The target is a DUF6461 domain-containing protein from Yinghuangia, possibly a single domain of it: MPDIHEPPDHEMYSWLDRPASPIGDGSLIFVKSLPADEVLRRLGADPAAAQLLSGEERANRGDAPELTSVHSLGGTWTLAFEPGGFDAFTEKPVRRLSVGTEVVMFNRDILAHCRFRHIVDGEPWTYFDAVAPDDRYGRHPDRLAEAMRRIGLDPDYDFNDYDDEDDNLITGEEPPHDGYWSSMTMALVETVTGLRLDPHALAPPAPTVNLPLTKAHRLSV

The starting design is an 84-residue minibinder: NRRFRRIERRIKEIAPDKILVEVNLSNYEEVIKKYGENPKKVRLIEEDGVYFVPFKNEDGQEVILYIEDKELAEYVFKILEALQ

This is the structural model for those sequences.
Amino acid sequence: MPDIHEPPDHEMYSWLDRPASPIGDGSLIFVKSLPADEVLRRLGADPAAAQLLSGEERANRGDAPELTSVHSLGGTWTLAFEPGGFDAFTEKPVRRLSVGTEVVMFNRDILAHCRFRHIVDGEPWTYFDAVAPDDRYGRHPDRLAEAMRRIGLDPDYDFNDYDDEDDNLITGEEPPHDGYWSSMTMALVETVTGLRLDPHALAPPAPTVNLPLTKAHRLSV
Amino acid sequence: NRRFRRIERRIKEIAPDKILVEVNLSNYEEVIKKYGENPKKVRLIEEDGVYFVPFKNEDGQEVILYIEDKELAEYVFKILEALQ
């Protein structure tokens, strides 16, 4: 049974909301118990072709939005970072990545979706968009609800149901947070991983590849 | 437009430094003139039958054009892509 750790204070992740955030838009994909080479192979890359690039080197490349880096964090979890601002790791690639293990991911896309996904041995366990945390999907959609409440990510709250000026729906509650969905979602990721992500974790050199998956999620004209 | 306003509210809450602009046949030329100077990283995205053309403006801000008409979205995308 996958672990549930003590949820952190989401303010530990307030750095995700700064204009100079090290990740910006993109996906943080945590893979349990697999080394970086195996994560690369499961993503369809040849580890021998990977370039060892720092965060600064990746950001300065002309193909920067298409680069995926894979980071060994010195523990059980390996982190893949995809900065493209697309939801590139949809169900099929993420299920494949999770076979025999566990994947948890944070995604903030270019349209400001903020997504949590937890996948165990090819099976989606808990999926949701943080602006609608009551609309959870997966085999175990309620497993993290207590942790979500402790973080402040109310599992019964649907931001999209609040009225605009023309609606007559009365909610009776203020929205819980302005701009904290990213930090709260990462706090939930840590609840699953037990790993505090350092804002500088992506800066050291890491194996980096240009992945076809990122290109495959572009809408063709 | 209820759908546009919902997206606009989400962006204000989560990513307030992004610029969201609703684009239609009556305003697309003015929008390109106002926002589309030296665009970078121009993309075309479809989500739930609506089209988006995000790009970086001269100041490094993300500008996102919301366009319901597919043919207009493809046309605006081609114009901005050519301006890169």

Nothing here is measured: the structures are predictions, and every binding outcome is inferred from them.

The site combines nonpolar target residues, including Phe86, Ile110, Leu111, Ala112 and Trp181, with acidic ones such as Asp25 and the loop from Asp163 to Asp167. The binder meets it with its first helix, the following loop and several strands. Each candidate is compared with its parent, the best design so far.

## A shorter acid on strand 2

What happens when E46D shortens a binder side chain but keeps its charge? The predicted effect is strongly negative. The parent's Glu46 rests against target Leu219, whereas the candidate cannot be placed on the target with confidence. Lost reach may matter, but there is no reliable structure to show it.

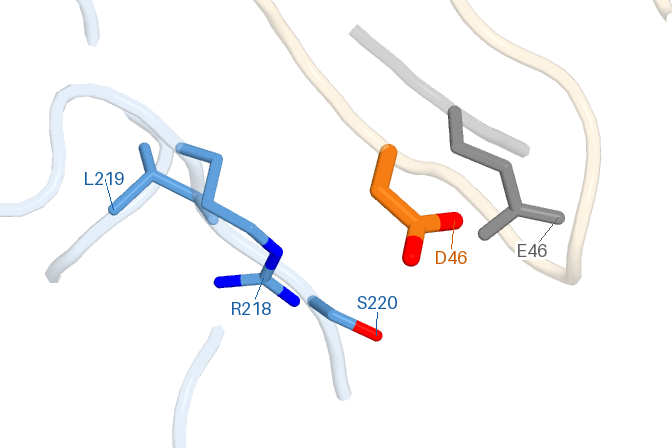
E46D beside target Arg218, Leu219 and Ser220, with the old side chain gray, the new one orange and target residues blue. Only one of the repeated predictions is pictured each time, with dashes for its possible hydrogen bonds; the discussion ignores those that don't recur across predictions.

## Leucine at position 10

How does a nonpolar replacement, R10L, fare in helix 1? Its predicted effect is sharply negative. Binder Arg10 hydrogen-bonds to the backbone of target Leu111 and lies against Ala112 and Val131. Leucine's side chain cannot make that bond, which may be why no dependable binding arrangement emerges.

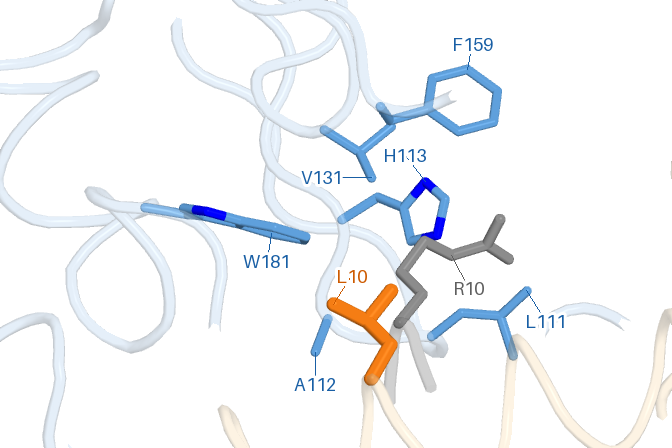
R10L among target Leu111, Ala112 and Val131.

## Two helices and a strand

What do E13R, L44V and F77L do together? The predicted effect is neutral, so the parent stays. Binder position 13 trades contact with target Phe159 for salt bridges to Asp167, Glu174 and Asp178. Position 44 moves from target Val221 to Leu219, and position 77 has no consistent partner either way. Losses elsewhere, including binder Arg9's backbone bond to target Asp163, may offset the gains.

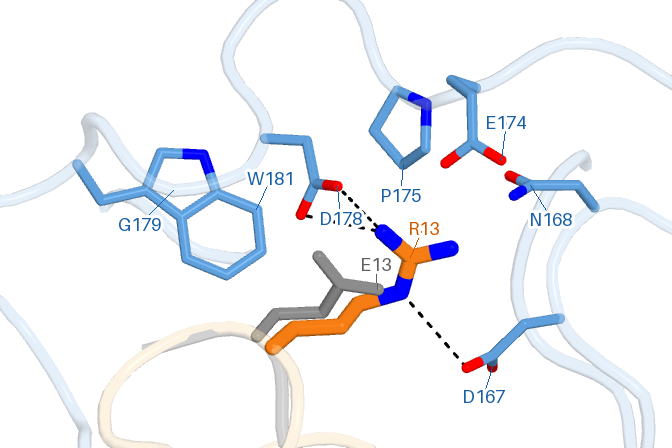
E13R near target Asp167, Glu174 and Asp178.

## A shorter acid on strand 4

Does removing one methylene group with E62D matter? Yes, the predicted effect is positive, and this candidate becomes the parent. Binder Asp62 keeps the contact with target Ile110 but sits near the like-charged Asp25, while binder Arg9 loses its bond to the target backbone. These contacts do not explain the improvement.

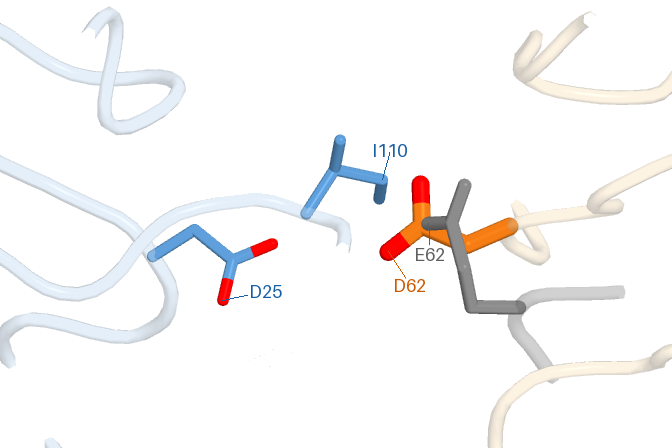
E62D with target Asp25 and Ile110.

## Lysine at position 13

What if E13K alone reverses a charge in helix 1? The change has a positive predicted effect and is carried forward. In the parent, Glu13 hydrogen-bonds to the backbone of target Gly179. Lys13 instead forms a salt bridge with target Asp178 and leans on Trp181. The binder shifts, and its Arg9 pairs with target Asp163. A cation plausibly suits this acidic patch, although arginine brought no net gain in the earlier combination.

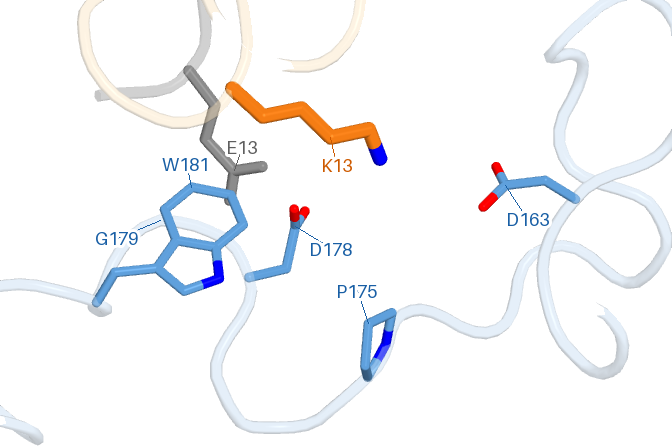
E13K beside target Asp178, Gly179 and Trp181.

## An amide at position 62

What follows when D62N removes a negative charge? The predicted effect is negligible, and the binder keeps Asp62. Asparagine ends the like-charge pairing with target Asp25 but also lets go of Ile110, and binder Ile11 and Ile64 lose nonpolar contacts. Reduced repulsion and poorer packing may cancel.

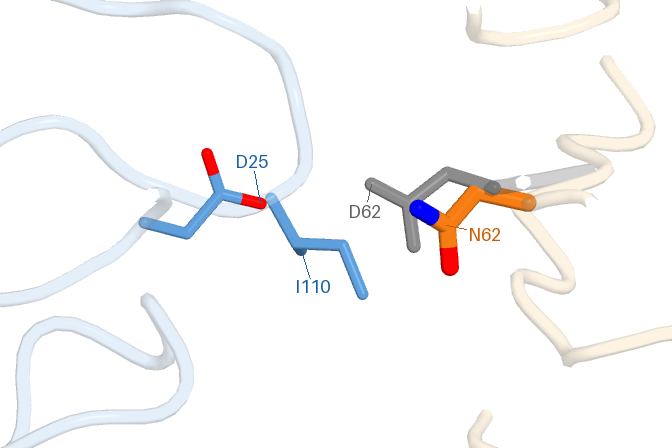
D62N with target Asp25 and Ile110.

## Replacing three charged residues

How does the design respond to R9Y, K18A and D62G? The predicted effect is heavily negative. In the parent, Arg9 pairs with target Asp163, Lys18 engages target Asp25 and the Ile110 backbone, and Asp62 touches that same isoleucine. The candidate has no trustworthy placement. Losing salt bridges is a likely cause, but no single change can be blamed.

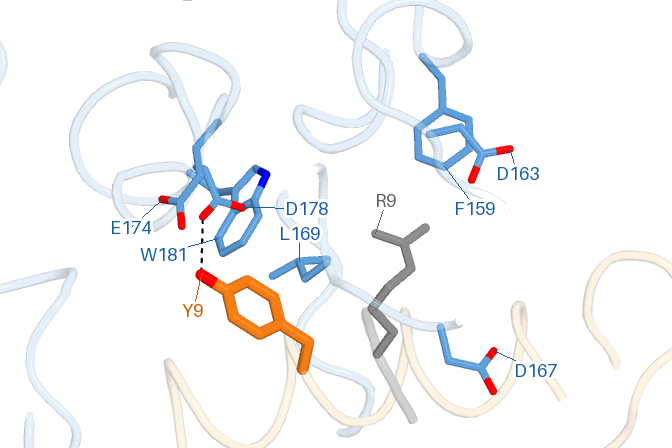
R9Y near target Phe159, Asp163 and Asp167.

## Three smaller side chains

Where do R6K, I45T and E46D lead? Together they have a negative predicted effect. Binder positions 6 and 45 only graze the target, before and after. Position 46 goes from glancing contacts to a hydrogen bond with the backbone of target Ser220, while binder Ile11 loses target Leu111. The new bond may not repay the lost packing.

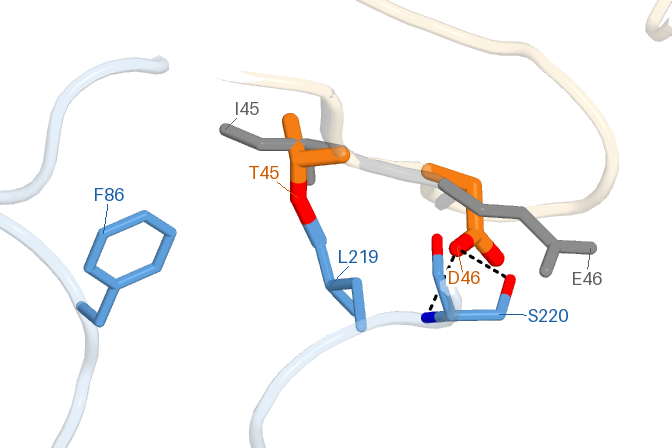
E46D and I45T near target Phe86, Leu219 and Ser220, with the old binder overlaid on the new pose.

## Nonpolar choices at 18 and 52

What comes of pairing K18F with F52M? A large negative effect is predicted. Phenylalanine cannot reproduce binder Lys18's polar bonds to target Asp25 and Ile110, and methionine replaces a ring that rests on target Leu111. The modelled complex is too uncertain to interpret, though both candidates that strip the charge from position 18 fare badly.

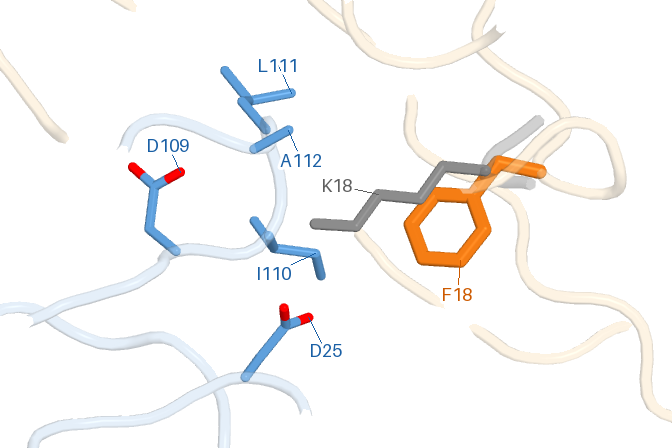
K18F beside target Asp25, Asp109 and Ile110.

## Two loop positions

And if the changes are K18R and K41Y? Here the predicted effect is positive, and both enter the parent. Binder Arg18 preserves the salt bridge to target Asp25 and the backbone bond to Ile110, and adds packing against Ile110. Binder Tyr41 reaches target Pro65, where lysine had no stable partner, and binder Arg2 gains a bond to the backbone of target Asp164. Aromatic rings sit well against proline, but either change could account for the gain.

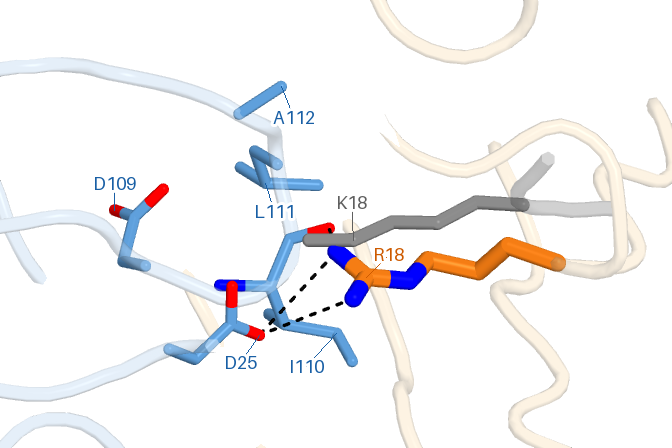
K18R beside target Asp25, Asp109 and Ile110.

## Methionine at position 14

Does swapping a branched side chain for a flexible one, I14M, make a difference? The predicted effect is essentially neutral, leaving the parent in place. Both residues nestle against target Arg108, Ala112 and Trp181, suggesting that either nonpolar shape fits. New polar contacts from binder Arg6 and Arg18 bring no evident benefit.

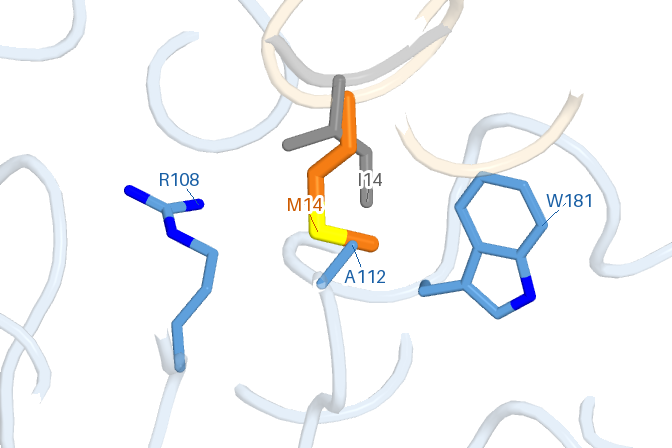
I14M among target Arg108, Ala112 and Trp181.

## A pair on strand 2

What should we expect from R43Y with E47D? The predicted effect comes out negative. Binder Tyr43 settles against target Pro65, where arginine only skimmed the surface. However, binder Glu47's hydrogen bond to target His113 disappears, and Asp47 merely brushes that residue. The shorter acid probably lacks the reach, though it is not tested alone.

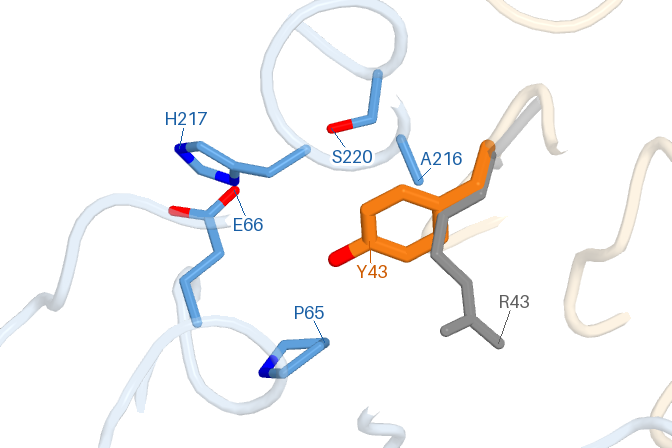
R43Y near target Pro65, Glu66 and His217, with the old binder overlaid on the new pose.

## Three nonpolar swaps

How does I14M fare alongside I7L and P54V? The combination's predicted effect is positive, and all three are kept. Binder Leu7 gains a light touch on target Leu111, Met14 retains isoleucine's partners, and Val54 takes over proline's contact with target Ile110. Binder Arg18 adds a bond to the backbone of target Asp109, while binder Arg9 loses a salt bridge. Since I14M alone is neutral, the gain presumably needs at least one of the other changes.

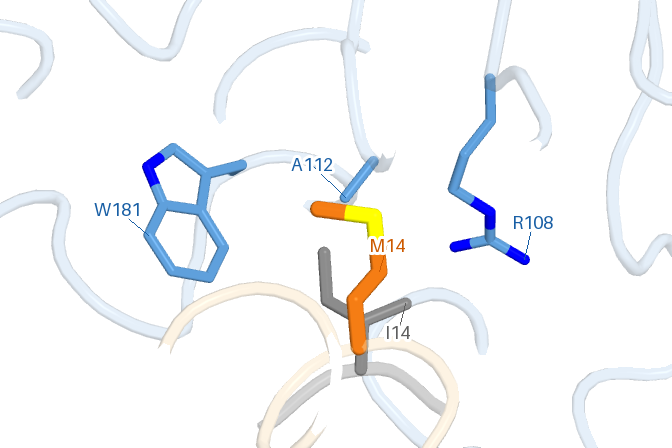
I14M with target Arg108, Ala112 and Trp181.

## A ring at position 62

What does an aromatic residue do in D62Y? Its predicted effect is negative. Binder Tyr62 still contacts target Ile110 and no longer puts a like charge near Asp25. That looks favorable on paper, so the contacts leave the decline unexplained.

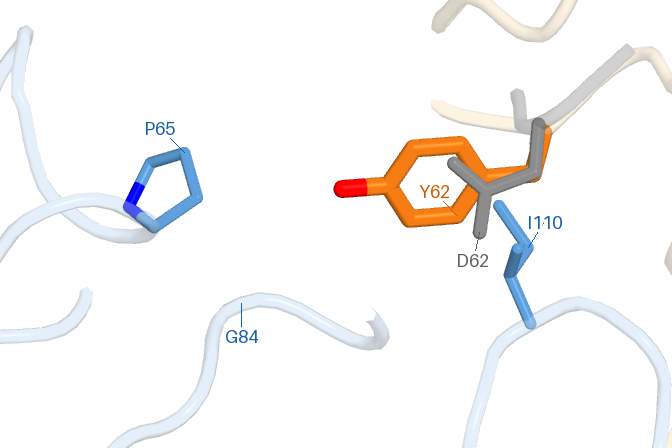
D62Y near target Pro65, Gly84 and Ile110.

## The amide in the current parent

What does D62N do in this background? This time the predicted effect is negative. Binder Asn62 stays against target Ile110 and sheds the charge, but binder Arg10 loses target Trp181 and binder Met14 loses target Arg108. The result of a change apparently depends on the sequence around it.

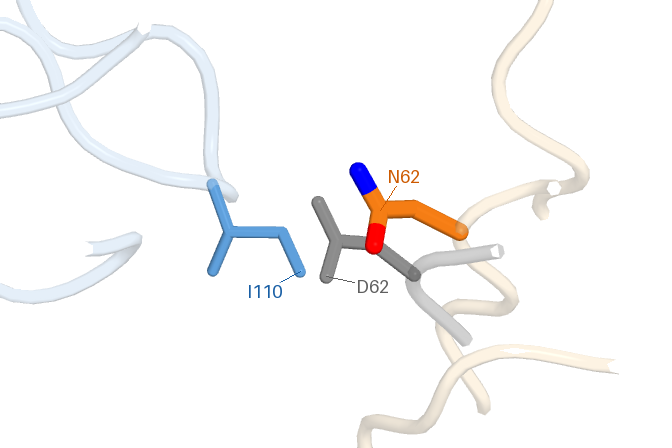
D62N beside target Ile110.

## A hydroxyl at position 62

How about a small polar residue, D62S? A negative effect is predicted, so Asp62 remains. Serine maintains the contact with target Ile110, yet the same helix contacts vanish as with asparagine, and binder Pro16 parts from target Pro19. Position 62 may influence how the whole binder sits.

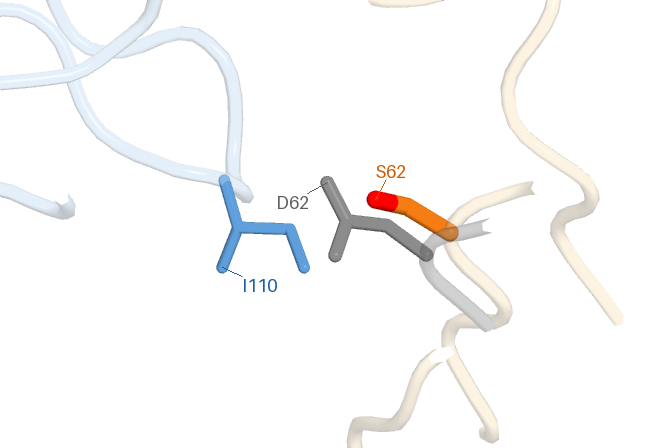
D62S beside target Ile110.

## The start of helix 1

What happens when R2Q and R6H replace two arginines? The predicted effect is about nil, and neither is adopted. In the parent, Arg2 bonds to the backbone of target Asp164 and Glu165, and Arg6 pairs with target Asp167. Both replacements hydrogen-bond to target Asp163, while contacts with Asp164 and Phe159 persist. This loop seems to accept different polar partners.

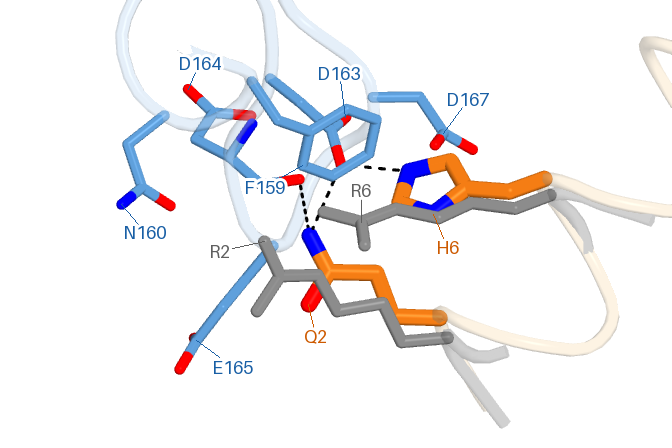
R2Q and R6H near target Phe159, Asp163, Asp164 and Asp167.

## What the target wants

The best design carries I7L, E13K, I14M, K18R, K41Y, P54V and E62D. It is predicted to be far better than the start, with a confidently modelled interface.

Its sequence is: NRRFRRLERRIKKMAPDRILVEVNLSNYEEVIKKYGENPKYVRLIEEDGVYFVVFKNEDGQDVILYIEDKELAEYVFKILEALQ

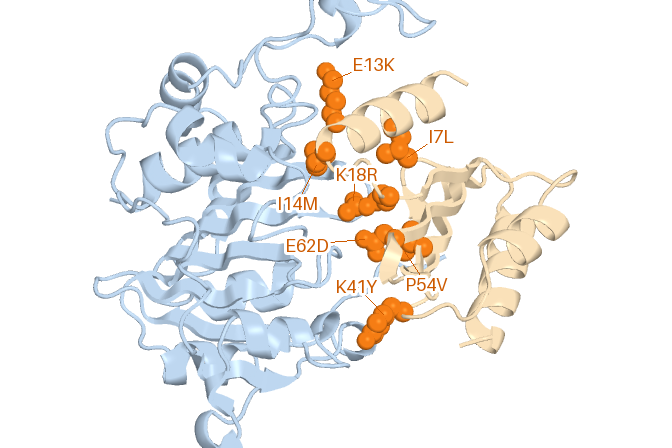
The final complex, with the target pale blue, the binder pale orange and side chains that differ from the start as orange spheres.

The predictions favor nonpolar cover for target Ile110 and Leu111, supplied by binder Ile45, Phe52, Val54 and Ile64, with methionine or isoleucine at 14 against target Trp181. Binder Arg10 and Arg18 appear to anchor this region through hydrogen bonds to the target backbone, and Arg18 also pairs with target Asp25.

Around that core, they favor binder Lys13 facing target Glu174 and Asp178, and probably binder Glu47 reaching target His113 and binder Tyr41 against target Pro65. Binder positions 2 and 6 tolerate other hydrogen-bonding residues. Nothing tried at 62 beats aspartate, despite the nearby like charge.

The predictions argue against nonpolar replacements at binder positions 10 and 18, and against shorter acids at 46 and 47, although the evidence at 18 and 47 comes only from combined changes.